Researcher: The target is the ECF RNA polymerase sigma factor SigW from Flavobacteriaceae: MTNADRHTLVLVGQLIAGEEKAFEQVMEAYYKKLLIYAYSYTNDYPQAQDIVQNVFLRLWECRQNINIKESFQGLLYKSVYNEYIDDYRRKKSSTIINEAYKQALNYAVDDNNHELVEDKIASIKREVEHLPTRCKQIFLLSKQDGLTNSEIATYLNISIKTVEYQIAQAYSTIRKKTETKIKKLAMILFSFIKLN

The starting design is an 80-residue minibinder: MDFLEELSRQFRRRMQELFRRVRRRAPDDVDLLSDLIFLYDAFLSAVRELDRADDDDIVRLIMRFMRLFRLLRRISRRIR

The two are predicted to dock like this:
Amino acid sequence: MTNADRHTLVLVGQLIAGEEKAFEQVMEAYYKKLLIYAYSYTNDYPQAQDIVQNVFLRLWECRQNINIKESFQGLLYKSVYNEYIDDYRRKKSSTIINEAYKQALNYAVDDNNHELVEDKIASIKREVEHLPTRCKQIFLLSKQDGLTNSEIATYLNISIKTVEYQIAQAYSTIRKKTETKIKKLAMILFSFIKLN
Amino acid sequence: MDFLEELSRQFRRRMQELFRRVRRRAPDDVDLLSDLIFLYDAFLSAVRELDRADDDDIVRLIMRFMRLFRLLRRISRRIR
Repeated sequence: MTNADRHTLVLVGQLIAGEEKAFEQVMEAYYKKLLIYAYSYTNDYPQAQDIVQNVFLRLWECRQNINIKESFQGLLYKSVYNEYIDDYRRKKSSTIINEAYKQALNYAVDDNNHELVEDKIASIKREVEHLPTRCKQIFLLSKQDGLTNSEIATYLNISIKTVEYQIAQAYSTIRKKTETKIKKLAMILFSFIKLN
Repeated sequence: MDFLEELSRQFRRRMQELFRRVRRRAPDDVDLLSDLIFLYDAFLSAVRELDRADDDDIVRLIMRFMRLFRLLRRISRRIR
């Protein structure tokens, strides 16, 4: 066992224990390597980024269940491959045409208009504030914090069906009260972001 | 800190691509447009936090951006 292998075993032990610095060190050591590896399968940088990011998200969330049979690096590369296979089955195809299109749209609109957009967003968010408390909580967990319905259900100790119902009610209320505002703001954001 | 800035730039590019797809394929889907607006708001909030972050915030912000990417992917899957 090399000195690098001993260092890695220490990091993995710290990661399992929930040490955040260990997770950062693991990411710094492996992120680029896994990205290059994922890209060799996808030939699409956004898809490769998604795969690697999902691998690290699950690594952190499931850190207590890490089971190393051969090596930690081997576990990570296997995780990337497995994630690629799962993603491939869901998407059916990725297109090389999208890569050329993406490169042509390389200038982001800067922050000059963010303050005006933030005021318009605040107008829509005021209608979210009028949602019943549980409905608002579930909607924001889903739409701002990125939790899946299963994660929300577990976090709040409620059924997944209740989560689905509350999200549907939130959409209905927001749509009724802000549809015109949403459409107008979306058009601003579409033109604000340079499009081809 | 450089890594967080790279994640922010990657997310911005991916969000721009998502907005283009929605404009092209589902410009009148109000629920989807609502999701895009909240995604954009969450990104602006994360960038503001990044500007004020210190070493104690780094992992929390990394996880915040990872969750933002998950939100983006979930919206992207709703567009055929």

Where does it sit?

Modeller: Binder helices 1 and 2 cover a hydrophobic surface including target I121, I182, L189 and F190, bordered by K125, K143 and R175. Helix 3 meets the target's G146 loop and N-terminal region. All structures and outcomes here are computed predictions, untested by experiment.

Researcher: With that design as the baseline, what does D41S do?

Modeller: It scores about the same. On helix 2, serine still touches target I121 and replaces the salt bridge to K125 with a hydrogen bond, which may compensate. The baseline keeps D41.

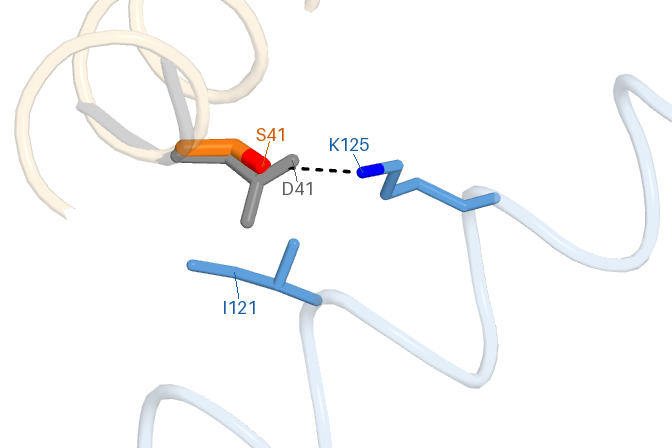
D41S beside target I121 and K125, with the old side chain gray, the new one orange and target residues blue. Dashes in these pictures mark polar contacts in a single prediction; the text counts only contacts that most of the models share.

Researcher: And R14V+D28E+L36T+R78V?

Modeller: This variant scores far below the baseline and cannot be placed reliably. Binder R14 had a salt bridge to target D50, and binder R78 a hydrogen bond to target Y171; valine can make neither. The other two positions only grazed the target, but no single mutation can be blamed.

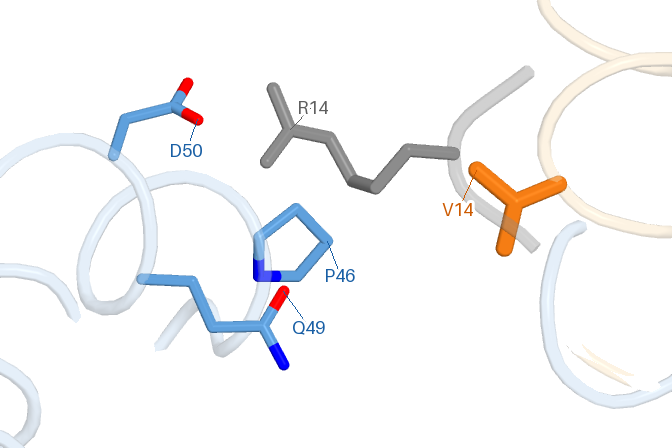
R14V laid onto the baseline pose, with target P46, Q49 and D50.

Researcher: What about R14H+D35F+Y40P+R70Y?

Modeller: It is predicted to impair binding severely, leaving no dependable pose. Binder R14, D35 and R70 had salt bridges to target D50, K143 and E151, respectively, while binder Y40 lay against hydrophobic residues. Losing those charges could hurt, as could proline distorting helix 2.

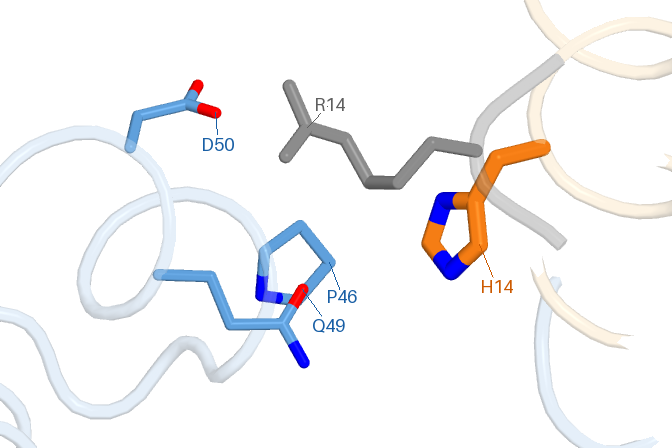
R14H overlaid on the baseline pose, near target P46, Q49 and D50.

Researcher: How does R74L fare?

Modeller: It scores level with the baseline. On helix 3, arginine hydrogen-bonds to target S142 and the L147 backbone, whereas leucine only brushes target T148. Relief of repulsion from target K143 may offset the loss.

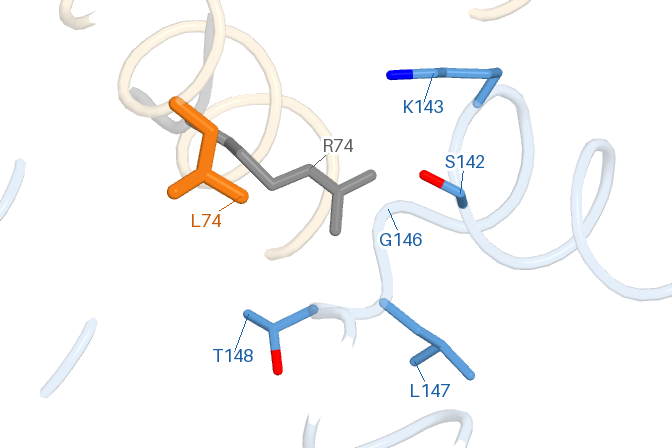
R74L with target S142, K143, L147 and T148.

Researcher: And R74V?

Modeller: Predicted binding is again essentially unchanged, although valine makes no lasting target contact. The arginine's hydrogen bonds seem dispensable, but neither replacement gains anything, so R74 stays.

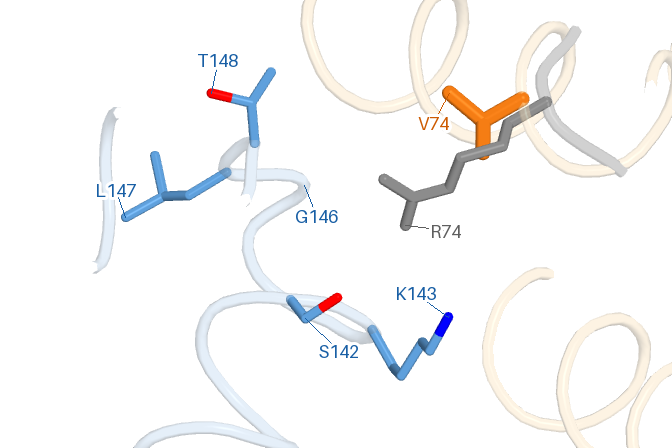
R74V with target S142, K143, L147 and T148.

Researcher: What happens with I37K?

Modeller: It is predicted to diminish binding sharply, and the pose becomes uncertain. This helix 2 isoleucine nestles among target I124, I182 and L185. Burying a charge among those hydrocarbon side chains is probably too costly.

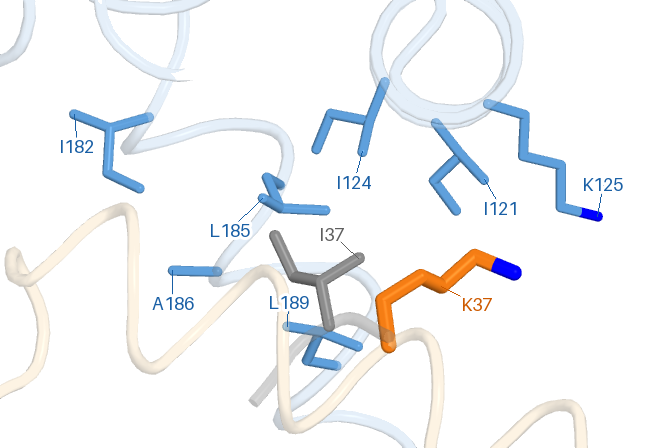
I37K among target I124, I182 and L185.

Researcher: What about V59R?

Modeller: It scores above the baseline and replaces it. Valine on helix 3 touched target E20 and F23; arginine instead forms a salt bridge with target E28. The binder also shifts, bringing its F38 against target I124 while its F3 loses contact, so the benefit may extend beyond the charge pair.

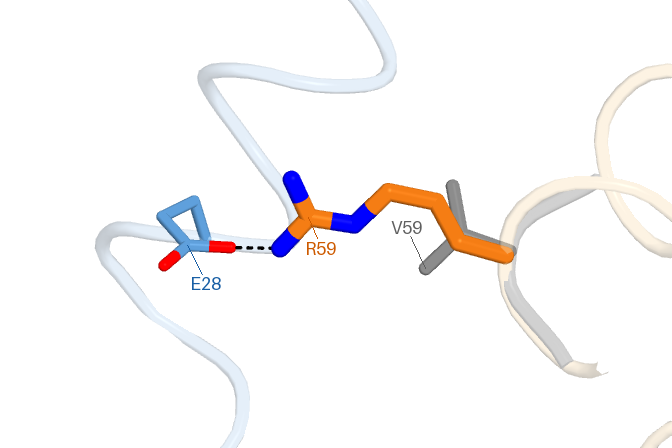
V59R with target E28, the old binder laid onto the new pose.

Researcher: On that baseline, what does R12K+R20K+R67E+R78I do?

Modeller: It scores far lower, with no trustworthy placement. Binder R12 skimmed target A104, and binder R20 touched target I193. R67E puts an acid where arginine met target D145, and R78I removes the hydrogen bond to target Y171. Either could contribute.

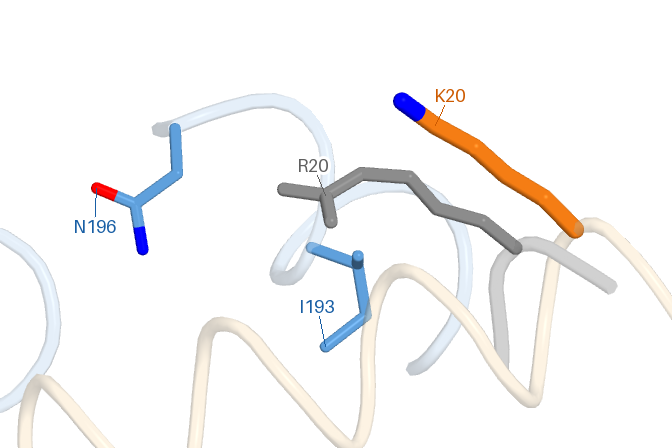
R20K laid onto the baseline pose, beside target I193 and N196.

Researcher: And F19Y+F38I+R70N+R74Y?

Modeller: Together they are predicted to impair binding greatly. In a shifted pose, binder position 19 loses target L189 and I193, position 38 loses target I124 and V128, and positions 70 and 74 let go of the target loop. Thinner hydrophobic contact and lost polar bonds plausibly add up.

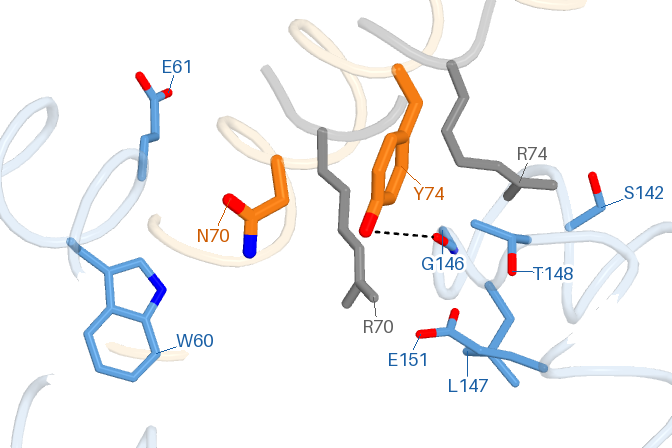
R74Y and R70N with target S142, G146, L147 and E151.

Researcher: How about E6L+Q10R+M63W+L71I?

Modeller: This variant scores on a par with the baseline, which stays. The pose moves, binder L6, R10 and W63 have no stable partners, and I71 retains only target G146. The contacts don't explain why these losses cost so little.

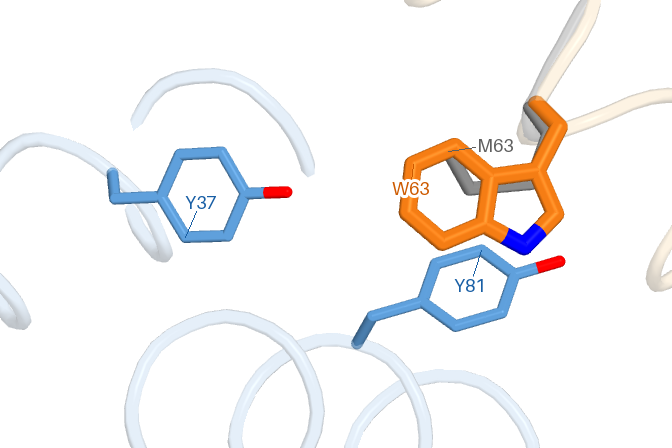
M63W with target Y37 and Y81, the old binder overlaid on the new pose.

Researcher: What does Q10R+Q16E+R23L+R24E give?

Modeller: It is predicted to improve binding and becomes the baseline. All four lie on helix 1, and the pose shifts. Where R23 met only target F190, leucine also reaches A186 and M187, a good match for that nonpolar patch. Binder R10 now meets target D50, binder E16 trades target N196 for K194, and the previously free position 24 hydrogen-bonds to target T95. The credit belongs to the set.

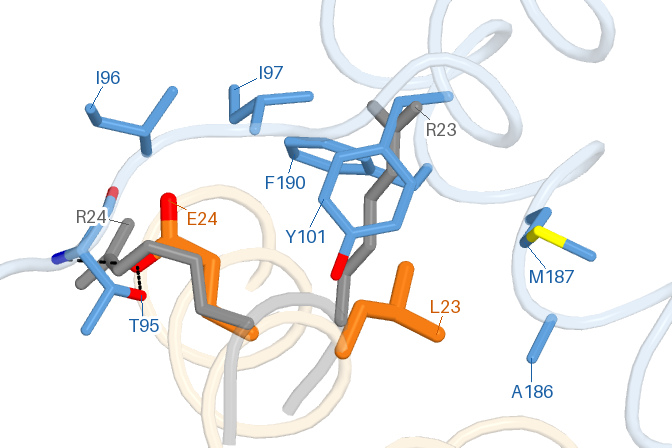
R23L and R24E with target T95, A186, M187 and F190, the old binder laid onto the new pose.

Researcher: And R12K+Y40F+I62F+L71I?

Modeller: This combination is predicted to boost binding and is carried forward. Binder F40 keeps tyrosine's contacts with target I121, L189 and I193 and adds V117 and F192; dropping the hydroxyl may suit these oily surroundings. Binder R12 merely touched target N196, while lysine hydrogen-bonds to the backbone there and at I193. Binder F62 makes no steady contact, and I71 swaps target K143 for Q144. Their separate contributions are unresolved.

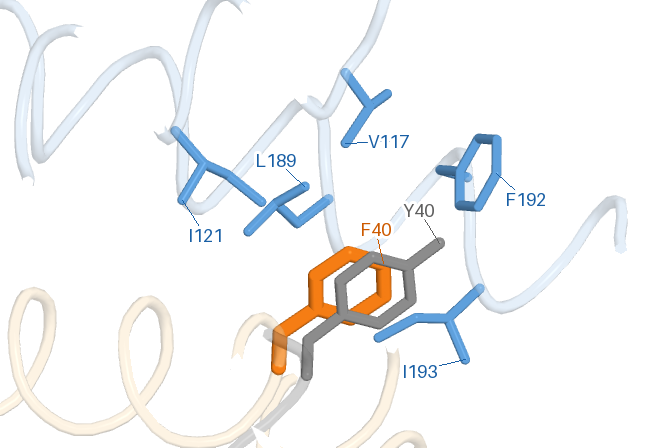
Y40F among target V117, I121, L189, F192 and I193.

Researcher: What about F3N+E24D+D28L+F38M?

Modeller: It scores far below the baseline, without a credible pose. Binder F3 and E24 had little or no contact. However, D28 in the binder's loop paired with target K183, and binder F38 rested against target V128, F139 and I174. Losing that charge or that ring may be responsible.

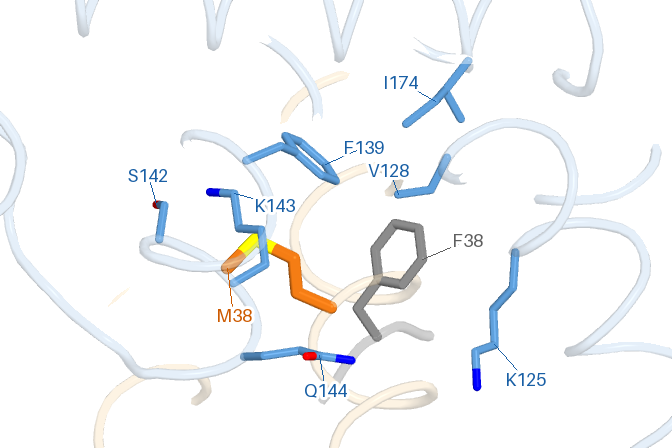
F38M laid onto the baseline pose, with target V128, F139 and I174.

Researcher: How does F3Y+E16K+D41P+R73E do?

Modeller: It is predicted to diminish binding substantially. As the pose shifts, binder Y3 gains target M27 and Y31, and position 73 remains free. Binder K16 adds target F190 but puts a positive charge by K194. Proline loses the salt bridge to target K125; since serine was tolerated there, helix disruption or the lack of any polar bond is a likelier cause than lost charge alone.

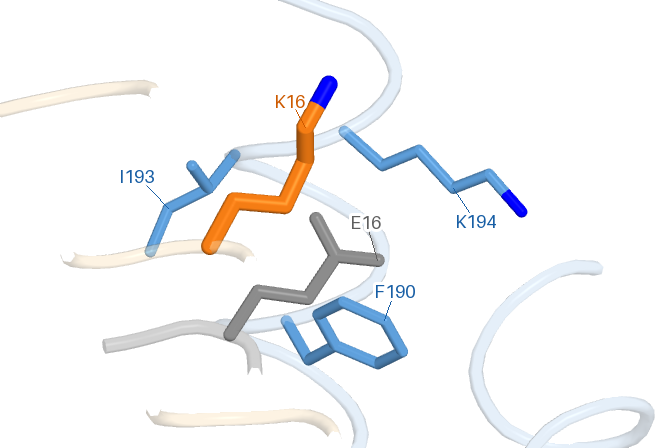
E16K beside target F190, I193 and K194.

Researcher: And M63W alone?

Modeller: It scores much like the baseline and is not kept. Methionine on helix 3 had no stable partner, whereas tryptophan hydrogen-bonds to target E20 and E24 and touches F23 and W60. Why these additions bring no gain is unclear.

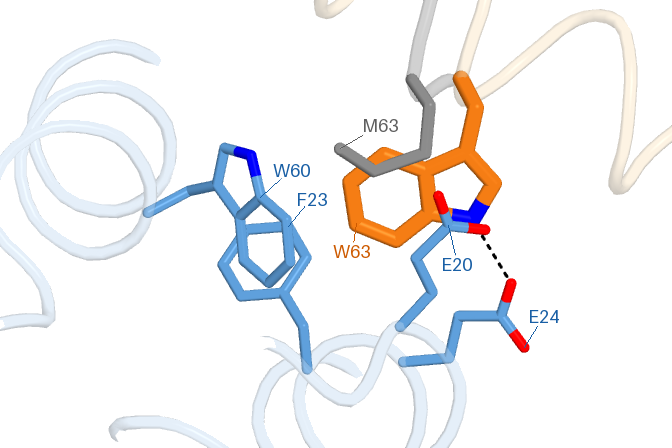
M63W with target E20, F23, E24 and W60.

Researcher: Which design is best overall?

Modeller: The one carrying Q10R+R12K+Q16E+R23L+R24E+Y40F+V59R+I62F+L71I, which scores far above the start and has a confidently predicted interface: MDFLEELSRRFKRRMEELFRRVLERAPDDVDLLSDLIFLFDAFLSAVRELDRADDDDIRRLFMRFMRLFRILRRISRRIR

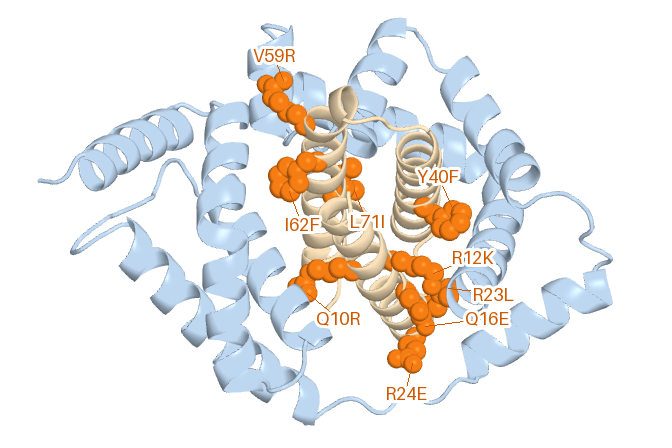
The final complex, with the target pale blue, the binder pale orange and side chains that differ from the start as orange spheres.

Researcher: What does this target want from a binder?

Modeller: The predictions favor a hydrophobic centre, with aromatic rings at binder positions 19, 38 and 40 and aliphatic side chains at 23 and 37. Around it, binder D28, D31, D35 and D41 pair with target K183, R175, K143 and K125, respectively, though serine also serves at 41. Binder K12 and R70 supply hydrogen bonds to the target backbone, while position 74 tolerates leucine or valine. Arginine is favored at 59 when introduced, although its salt bridge is absent from the final interface.

The clearest thing to avoid is lysine at 37. On the less direct evidence of combined mutations, the predictions also disfavor proline in helix 2, replacing the ring at 38, and stripping away several polar contacts at once.